# Editing an antibody against a Halobacteriovorax HPt domain

The target was an HPt domain-containing protein from Halobacteriovorax.

Target sequence: MLSFDKEKLNGYFSDETEILCELIDDFFSELPSMLAPIKDSIEKADMGGLQISAHTLKGAVSNFFPPDCVEHSYELEKIGKSGVFDLNLASEHYQKLEAALQILEGELKEFSKELSG

Starting antibody Fv, with each chain numbered sequentially: VH: QVQLVESGGGLVQPGGSLRLSCAASGLTFSEYDMNWVRQAPGKGLEWVSVIYTNRRTRYADSVKGRFTISRHNSKNTLYLEMNSLRPEDTAVYYCARNGEGNFHYMDVWGQGTTVTVSS VL: DIQLTQSPSSLSASVGDRVTITCQASQDIDILLNWYQQKPGKAPKLLIYDAVDLETGVPSRFSASGSGTDFTFTISSLQPEDIATYYCQHGPLKYAGPSTFGGGTKVEIK

Folding the sequences together gives this model.
């Protein structure tokens, strides 16, 4: 099964598939700049930075209804908000987030081809 | 501190035109989607329009074809050009910023500017 | 377009009471529902976003729940400063269709 909710996404965009393809393209174009601050904050034990950067990624990826991406970015946000640094837990969620985003990228790029063609 | 300040409201006759401005400070303006929301006297909130960071726009059906939202990122300013004004456009007009990361909620609001459309 | 039906349109309660407001969407909007407070003569203020998440600085007596079509907003112990009108709002996906507000709920102290 897909790692995002295709039915809800189609419901919001209906026959405006060009706009949906643009949303997909824009997200993955910006993704490296959203991930880098998360990784940097974990490396520096910057809890405030982790909270803000994880929140930003969670908001952006939520546009695709991807439960795993939302879950792991939310867990990173909560770790940052708590102010209690746990390197193992933060690193675990970051790695799972990266893996989930890689799957999502493949799936959404394939979906974008279907919409174009 | 993020601040949004609207201006340009006033009294205008039906069929007239008006341009609202919203000056933004304390943020990197170009990174945020921006909205206009209005509130008629004694009534609830009504979303009017959004302009996204890529300059795509959306409008409420009640204003389509009459209102134009725009932004000037180097001036940190949001605009609403209102044409063919009707008495039902009478309201306080707020500008509001979407949350960071392309969130779909409005986390910072201005104080509003009043538009009165009356003979 | 998504329509939001907010209930009740007004209520009166005593200080310390639990206050509950509901918002029903005309179709499944997942968690894309937000709650705002507007005090008389003031601009709206975001309280809760994404159905359940408190905005920074919002007192913990405010909470919300729901997903899909049925959403609930709660003030666990009403305070005098909570006199306001409360609005639910559907914030659609980026680039998608229009945003909508519920009709509002005016909360007063008995």

Every structure and outcome here came from computational prediction rather than measurement.

## Variant 1

The edits were heavy R to K at position 56, heavy G to T at position 101 and light D to I at position 30. Heavy R56 had formed a salt bridge with target E22, heavy G101 a backbone hydrogen bond with target A60, and light D30 a salt bridge with target K8.

The variant scored far below the parent sequence, here the starting design, and was dropped. The antibody could not be placed reliably, leaving the cause unclear.

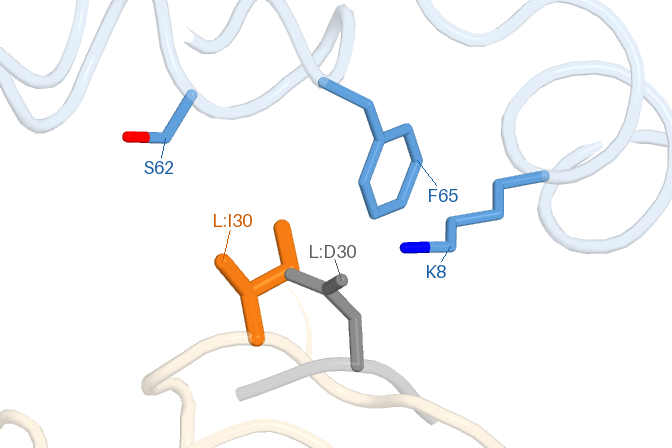
Light D to I at position 30, with the old side chain gray, the new one orange and target K8, S62 and F65 blue. Here and below, any dashes link polar atoms that lie close in one sampled model; the text counts only contacts that most of the models share.

## Variant 2

The light chain took L to T at position 32, D to P at position 53 and L to Y at position 93. Both leucines had rested against target Y12 and F65, while the aspartate engaged target K58 and Y74.

This combination underperformed badly in silico and was discarded. No dependable binding pose emerged; disturbing both greasy and charged contacts may have been too much.

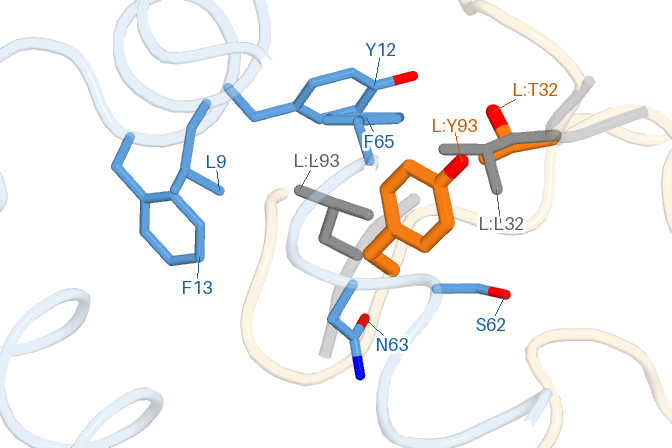
Light L to Y at position 93 and L to T at position 32, overlaid on the parent pose near target Y12, F13 and F65.

## Variant 3

The only edit was light Y to W at position 95. The tyrosine had lain against target I19, E22 and L23 and hydrogen-bonded to target D26.

The swap was predicted to destabilize the complex and was not kept. Tryptophan preserved the packing but lost the hydrogen bond, and heavy N54 and G101 lost theirs too. A larger ring without a hydroxyl probably suited this partly acidic surface less well.

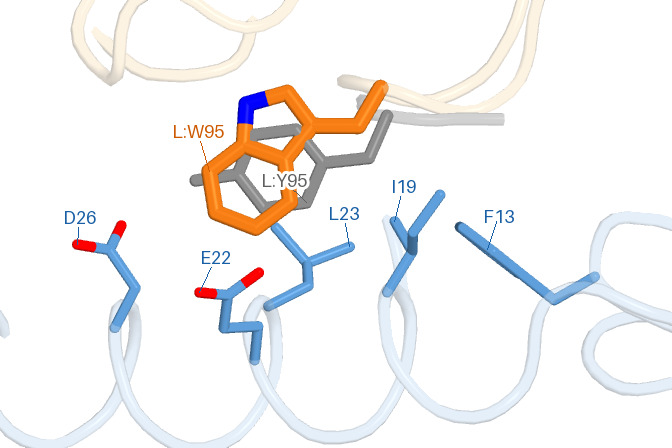
Light Y to W at position 95, with target I19, E22, L23 and D26.

## Variant 4

Heavy F to Y at position 103 came with light V to I at position 52. The phenylalanine had sat against target G59, and the valine had no lasting target contact.

The pair outperformed the parent sequence in silico, and both edits were carried forward. Heavy Y103 hydrogen-bonded to the target's H55 side chain and the backbone of H55 and G59, while light I52 stayed out of contact. Tyrosine's hydroxyl plausibly suited the exposed backbone around a glycine, although neither edit was tested alone.

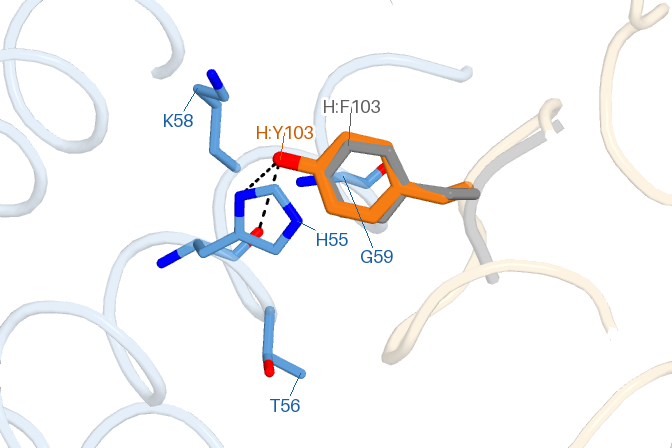
Heavy F to Y at position 103, with target H55, K58 and G59.

## Variant 5

Heavy N to S at position 102 replaced a residue that had leaned on target A60.

The variant scored above the parent sequence and took its place. Serine only grazed target G59, A60 and N63, but light P92 and A96 gained packing against target Y12. A smaller side chain may have let the neighboring loops settle.

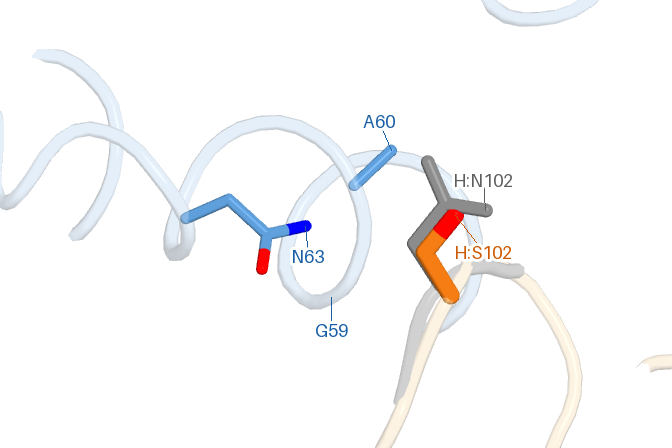
Heavy N to S at position 102, with target G59, A60 and N63.

## Variant 6

The heavy chain received E to T at position 100 and G to M at position 101. The glutamate had hydrogen-bonded to target T56, and the glycine to the backbone of target A60.

These edits were predicted to destabilize the complex and were dropped. Threonine scarcely reached target T56, while methionine lay against it but lacked the backbone bond. That bond may depend on glycine's small size or flexibility.

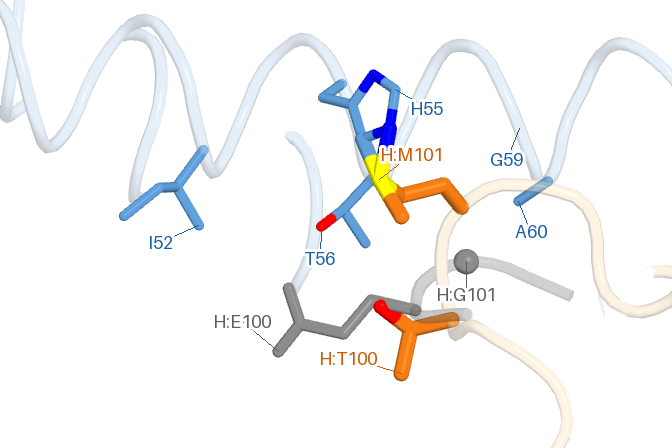
Heavy G to M at position 101 and E to T at position 100, with target T56 and A60.

## Variant 7

Heavy S to P at position 102 accompanied light L to I at position 32. The serine had brushed target G59, A60 and N63, and the leucine had contacted target Y12 and F65.

The result scored far below the parent sequence, which stood. Its placement was too uncertain to interpret, though proline could have distorted the heavy loop.

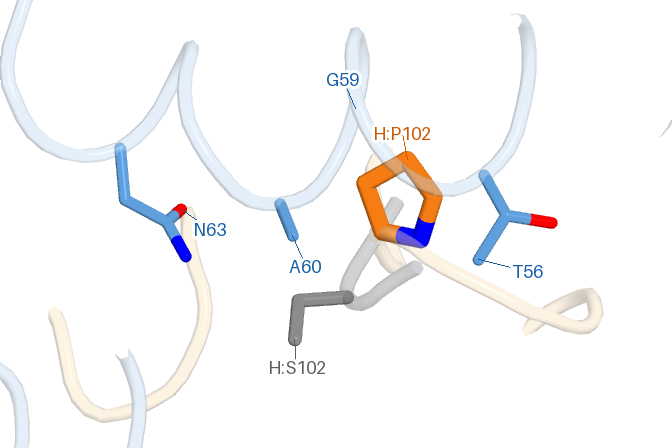
Heavy S to P at position 102, with target G59, A60 and N63.

## Variant 8

The light edits were L to N at position 93, Y to L at position 95 and A to E at position 96. Together, the old residues had covered target Y12, F13, I19, L23 and F65.

In silico, the variant underperformed by a wide margin and was rejected. No trustworthy pose was found, perhaps because the loop had given up so much nonpolar surface.

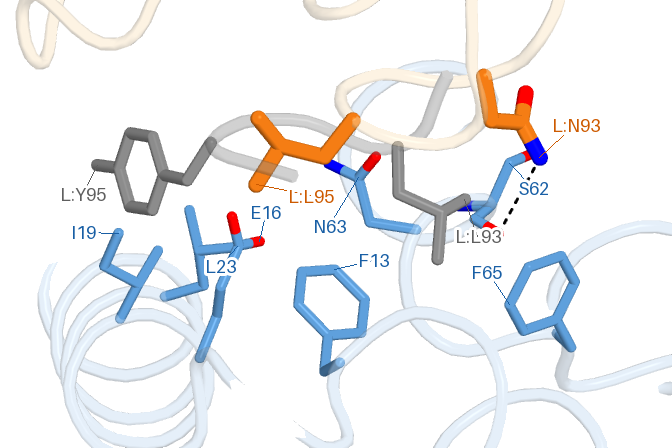
Light L to N at position 93 and Y to L at position 95, with target F13, I19, L23 and F65.

## Variant 9

Heavy Y to D at position 105 was paired with light D to L at position 53. The tyrosine had hydrogen-bonded to target H55, and the aspartate had formed a salt bridge with target K58.

The pair was predicted to destabilize the complex severely and was discarded. Heavy D105 made no steady contact, light L53 rested on target Y74, and heavy Y103 lost its bonds to the target backbone. The polar network around target H55 seems to have unraveled.

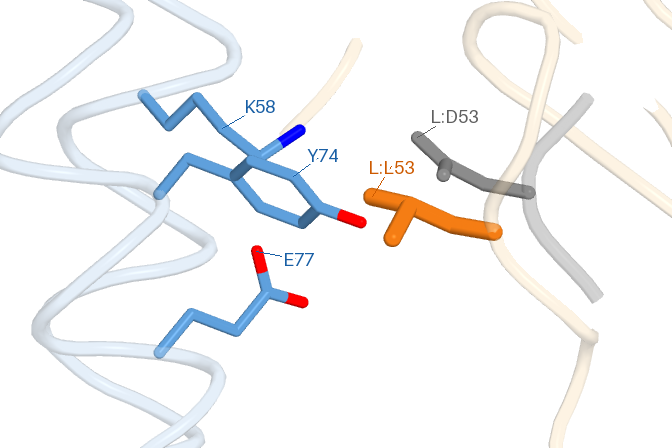
Light D to L at position 53, with target K58, Y74 and E77.

## Variant 10

The light chain took Y to S at position 49 and A to R at position 96. The tyrosine had met target H55, and the alanine target Y12 and F13.

This variant scored below the parent sequence and was set aside. Arginine gained salt bridges with target D15 and E16, but serine lost target H55, and heavy H104 lost its hydrogen bond to target N63. The new charge pairs apparently could not offset the losses.

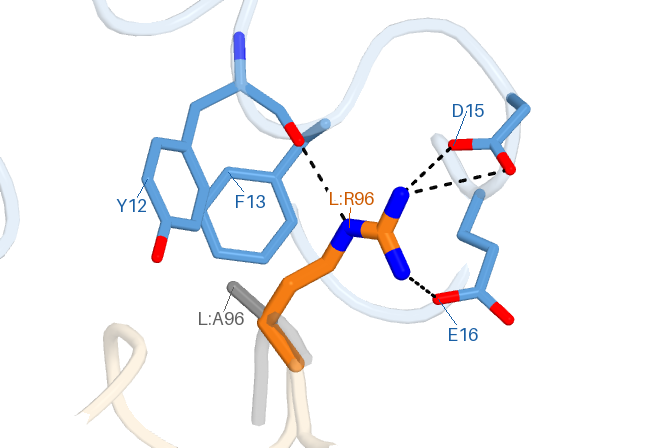
Light A to R at position 96, with target Y12, F13, D15 and E16.

## Variant 11

The edits were heavy Y to P at position 103 and light A to G at position 96. The tyrosine had bonded to target H55 and G59, while the alanine adjoined target Y12 and F13.

The combination underperformed in silico and was not retained. Proline had no stable contact, and glycine only skimmed the target's rings. Both probably left useful space unfilled.

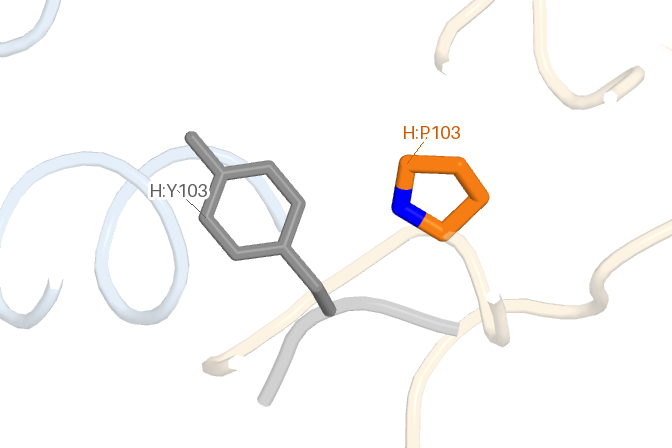
Heavy Y to P at position 103, with the old binder overlaid on the new pose and no target residue close enough to draw.

## Variant 12

Heavy G to Q at position 101 joined heavy S to H at position 102. The glycine had bonded to the backbone of target A60, which the serine lightly touched.

A large destabilization was predicted, so the parent sequence stayed. Both new residues hydrogen-bonded to target E30, but the backbone bond vanished and light K94 lost target L23 and N63. The extra bulk may have shifted the antibody.

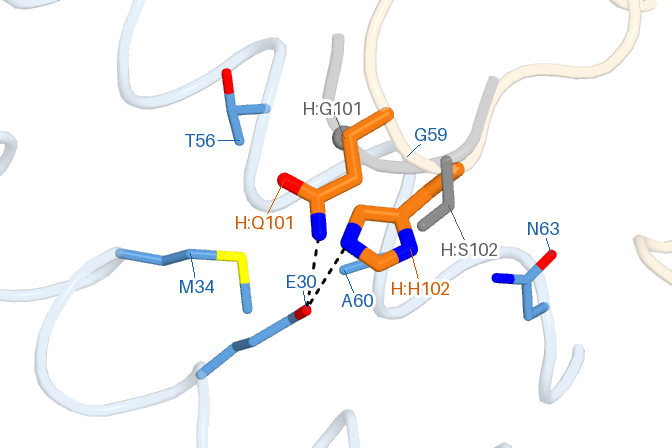
Heavy G to Q at position 101 and S to H at position 102, with target E30, G59 and A60.

## Variant 13

Light I to Y at position 31 changed a residue with no persistent target contact.

The variant scored far below the parent sequence and was dropped. Tyrosine hydrogen-bonded to target S62 and contacted target V70, but heavy N54 and H104 lost their hydrogen bonds, and light L32 left target Y12. With these surrounding loops, fitting the ring seemingly cost contacts elsewhere.

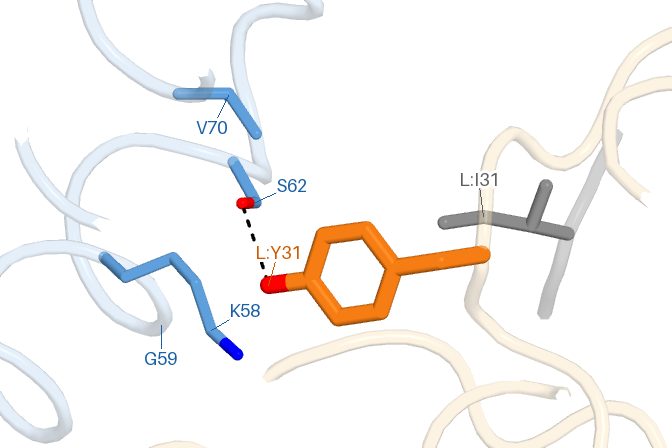
Light I to Y at position 31, with target S62 and V70.

## Variant 14

The light edits were Y to W at position 49, T to Y at position 56 and L to E at position 93. The tyrosine had touched target H55, the threonine nothing consistently, and the leucine target Y12, F13, N63 and F65.

This set greatly underperformed in silico and was discarded. The pose was unresolved, though placing a charge among aromatic rings could have been costly.

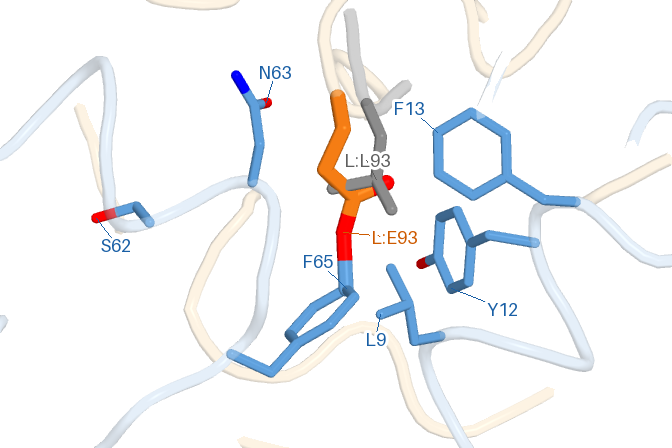
Light L to E at position 93, with target Y12, F13 and F65.

## Variant 15

Heavy N to K at position 54 came with light Y to F at position 49 and light L to N at position 93. The old residues had engaged, respectively, target E22, target H55 and the target's Y12, F13 and F65 cluster.

The variant scored below the parent sequence and was not kept. Both light positions held their packing, and light N93 added a bond to the backbone of target N63, but lysine lost the hydrogen bond to target E22. That loss, or a polar group in the aromatic cluster, might explain the decline.

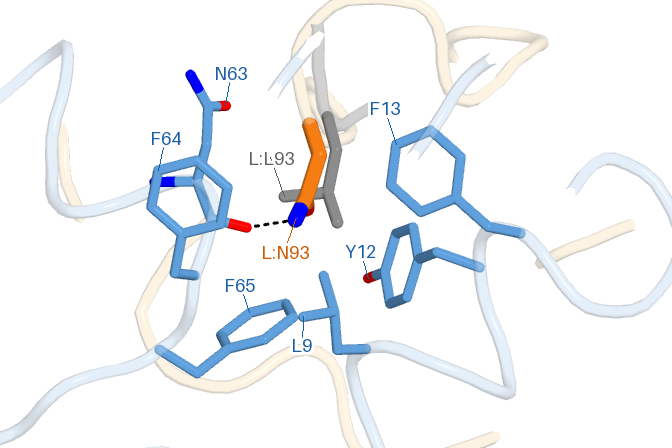
Light L to N at position 93, with target Y12, F13, N63 and F65.

## Variant 16

Light I to N at position 29 altered a residue that had only brushed target Y12.

The edit was predicted to destabilize the complex substantially and was rejected. The new residue met target Y12 and made a backbone hydrogen bond with it, but light L32, H90 and P92 stopped packing there. Isoleucine may have supported the loops from within.

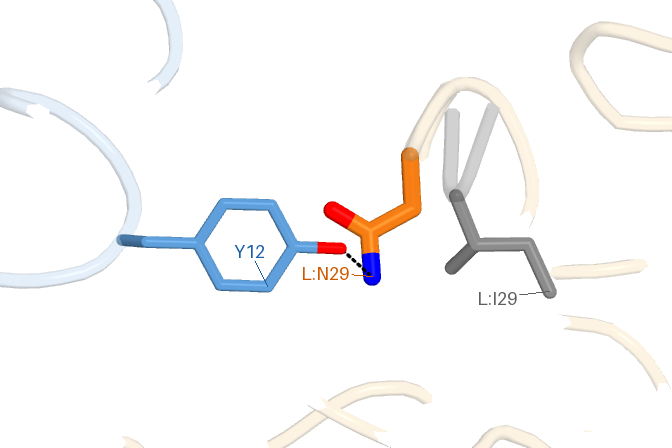
Light I to N at position 29, with target Y12.

## Variant 17

The edits were heavy E to P at position 100, light I to Y at position 31 and light P to G at position 92. The glutamate had bonded to target T56, the isoleucine had no steady partner, and the proline had rested against target Y12.

Together they were predicted to stabilize the complex, and all were kept. Heavy P100 and Y105 packed against target H55, heavy Y103 gained a hydrogen bond to target K58, and light Y31 bonded to target S62. Light I2 reached target Y12 as light L32 left it and light G92 merely grazed it. Since light Y31 alone had scored far lower, its companions may have reshaped the loops to accommodate it.

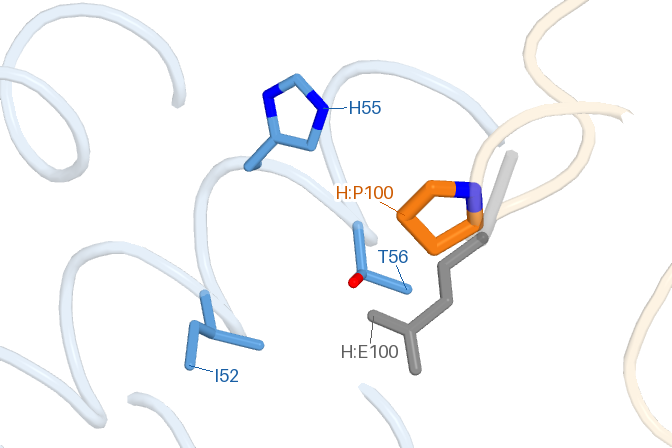
Heavy E to P at position 100, with target I52, H55 and T56.

## The final design

Variant 17 was the overall best, scoring far above the start. It carried heavy P100, S102 and Y103, and light Y31, I52 and G92.

Final sequence: VH: QVQLVESGGGLVQPGGSLRLSCAASGLTFSEYDMNWVRQAPGKGLEWVSVIYTNRRTRYADSVKGRFTISRHNSKNTLYLEMNSLRPEDTAVYYCARNGPGSYHYMDVWGQGTTVTVSS VL: DIQLTQSPSSLSASVGDRVTITCQASQDIDYLLNWYQQKPGKAPKLLIYDAIDLETGVPSRFSASGSGTDFTFTISSLQPEDIATYYCQHGGLKYAGPSTFGGGTKVEIK

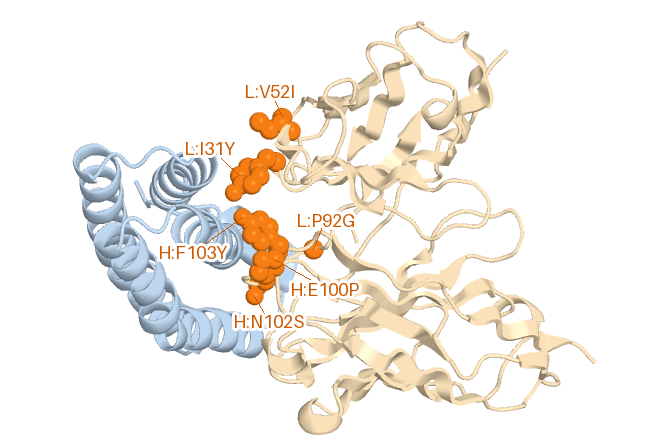
The final complex, with the target pale blue, the binder pale orange and side chains that differ from the start as orange spheres.

## What this target wants

The predictions favored aromatic rings around target H55, supplied by heavy Y103, heavy Y105 and light Y49, with the heavy tyrosines also making hydrogen bonds. Near target G59 and A60, they favored small residues such as heavy G101 and S102.

The target's Y12, F13 and F65 were best matched by nonpolar light L32, L93 and A96, alongside light H90. Light Y95 offered both a ring for target I19 and L23 and a hydroxyl for target D26. Complementary charges completed the modelled interface: heavy R56 and R58 faced target E22 and E16, light D28 and D30 faced target K8, and light D50 faced target K58.

The predictions disfavored tryptophan at light 95 and asparagine at light 29. Bulk at heavy 101 or 102 and polar replacements at light 93 also fared poorly, though only combinations were tested. New contacts seldom helped when established ones were lost, and tyrosine at light 31 was favored only in company with other loop edits.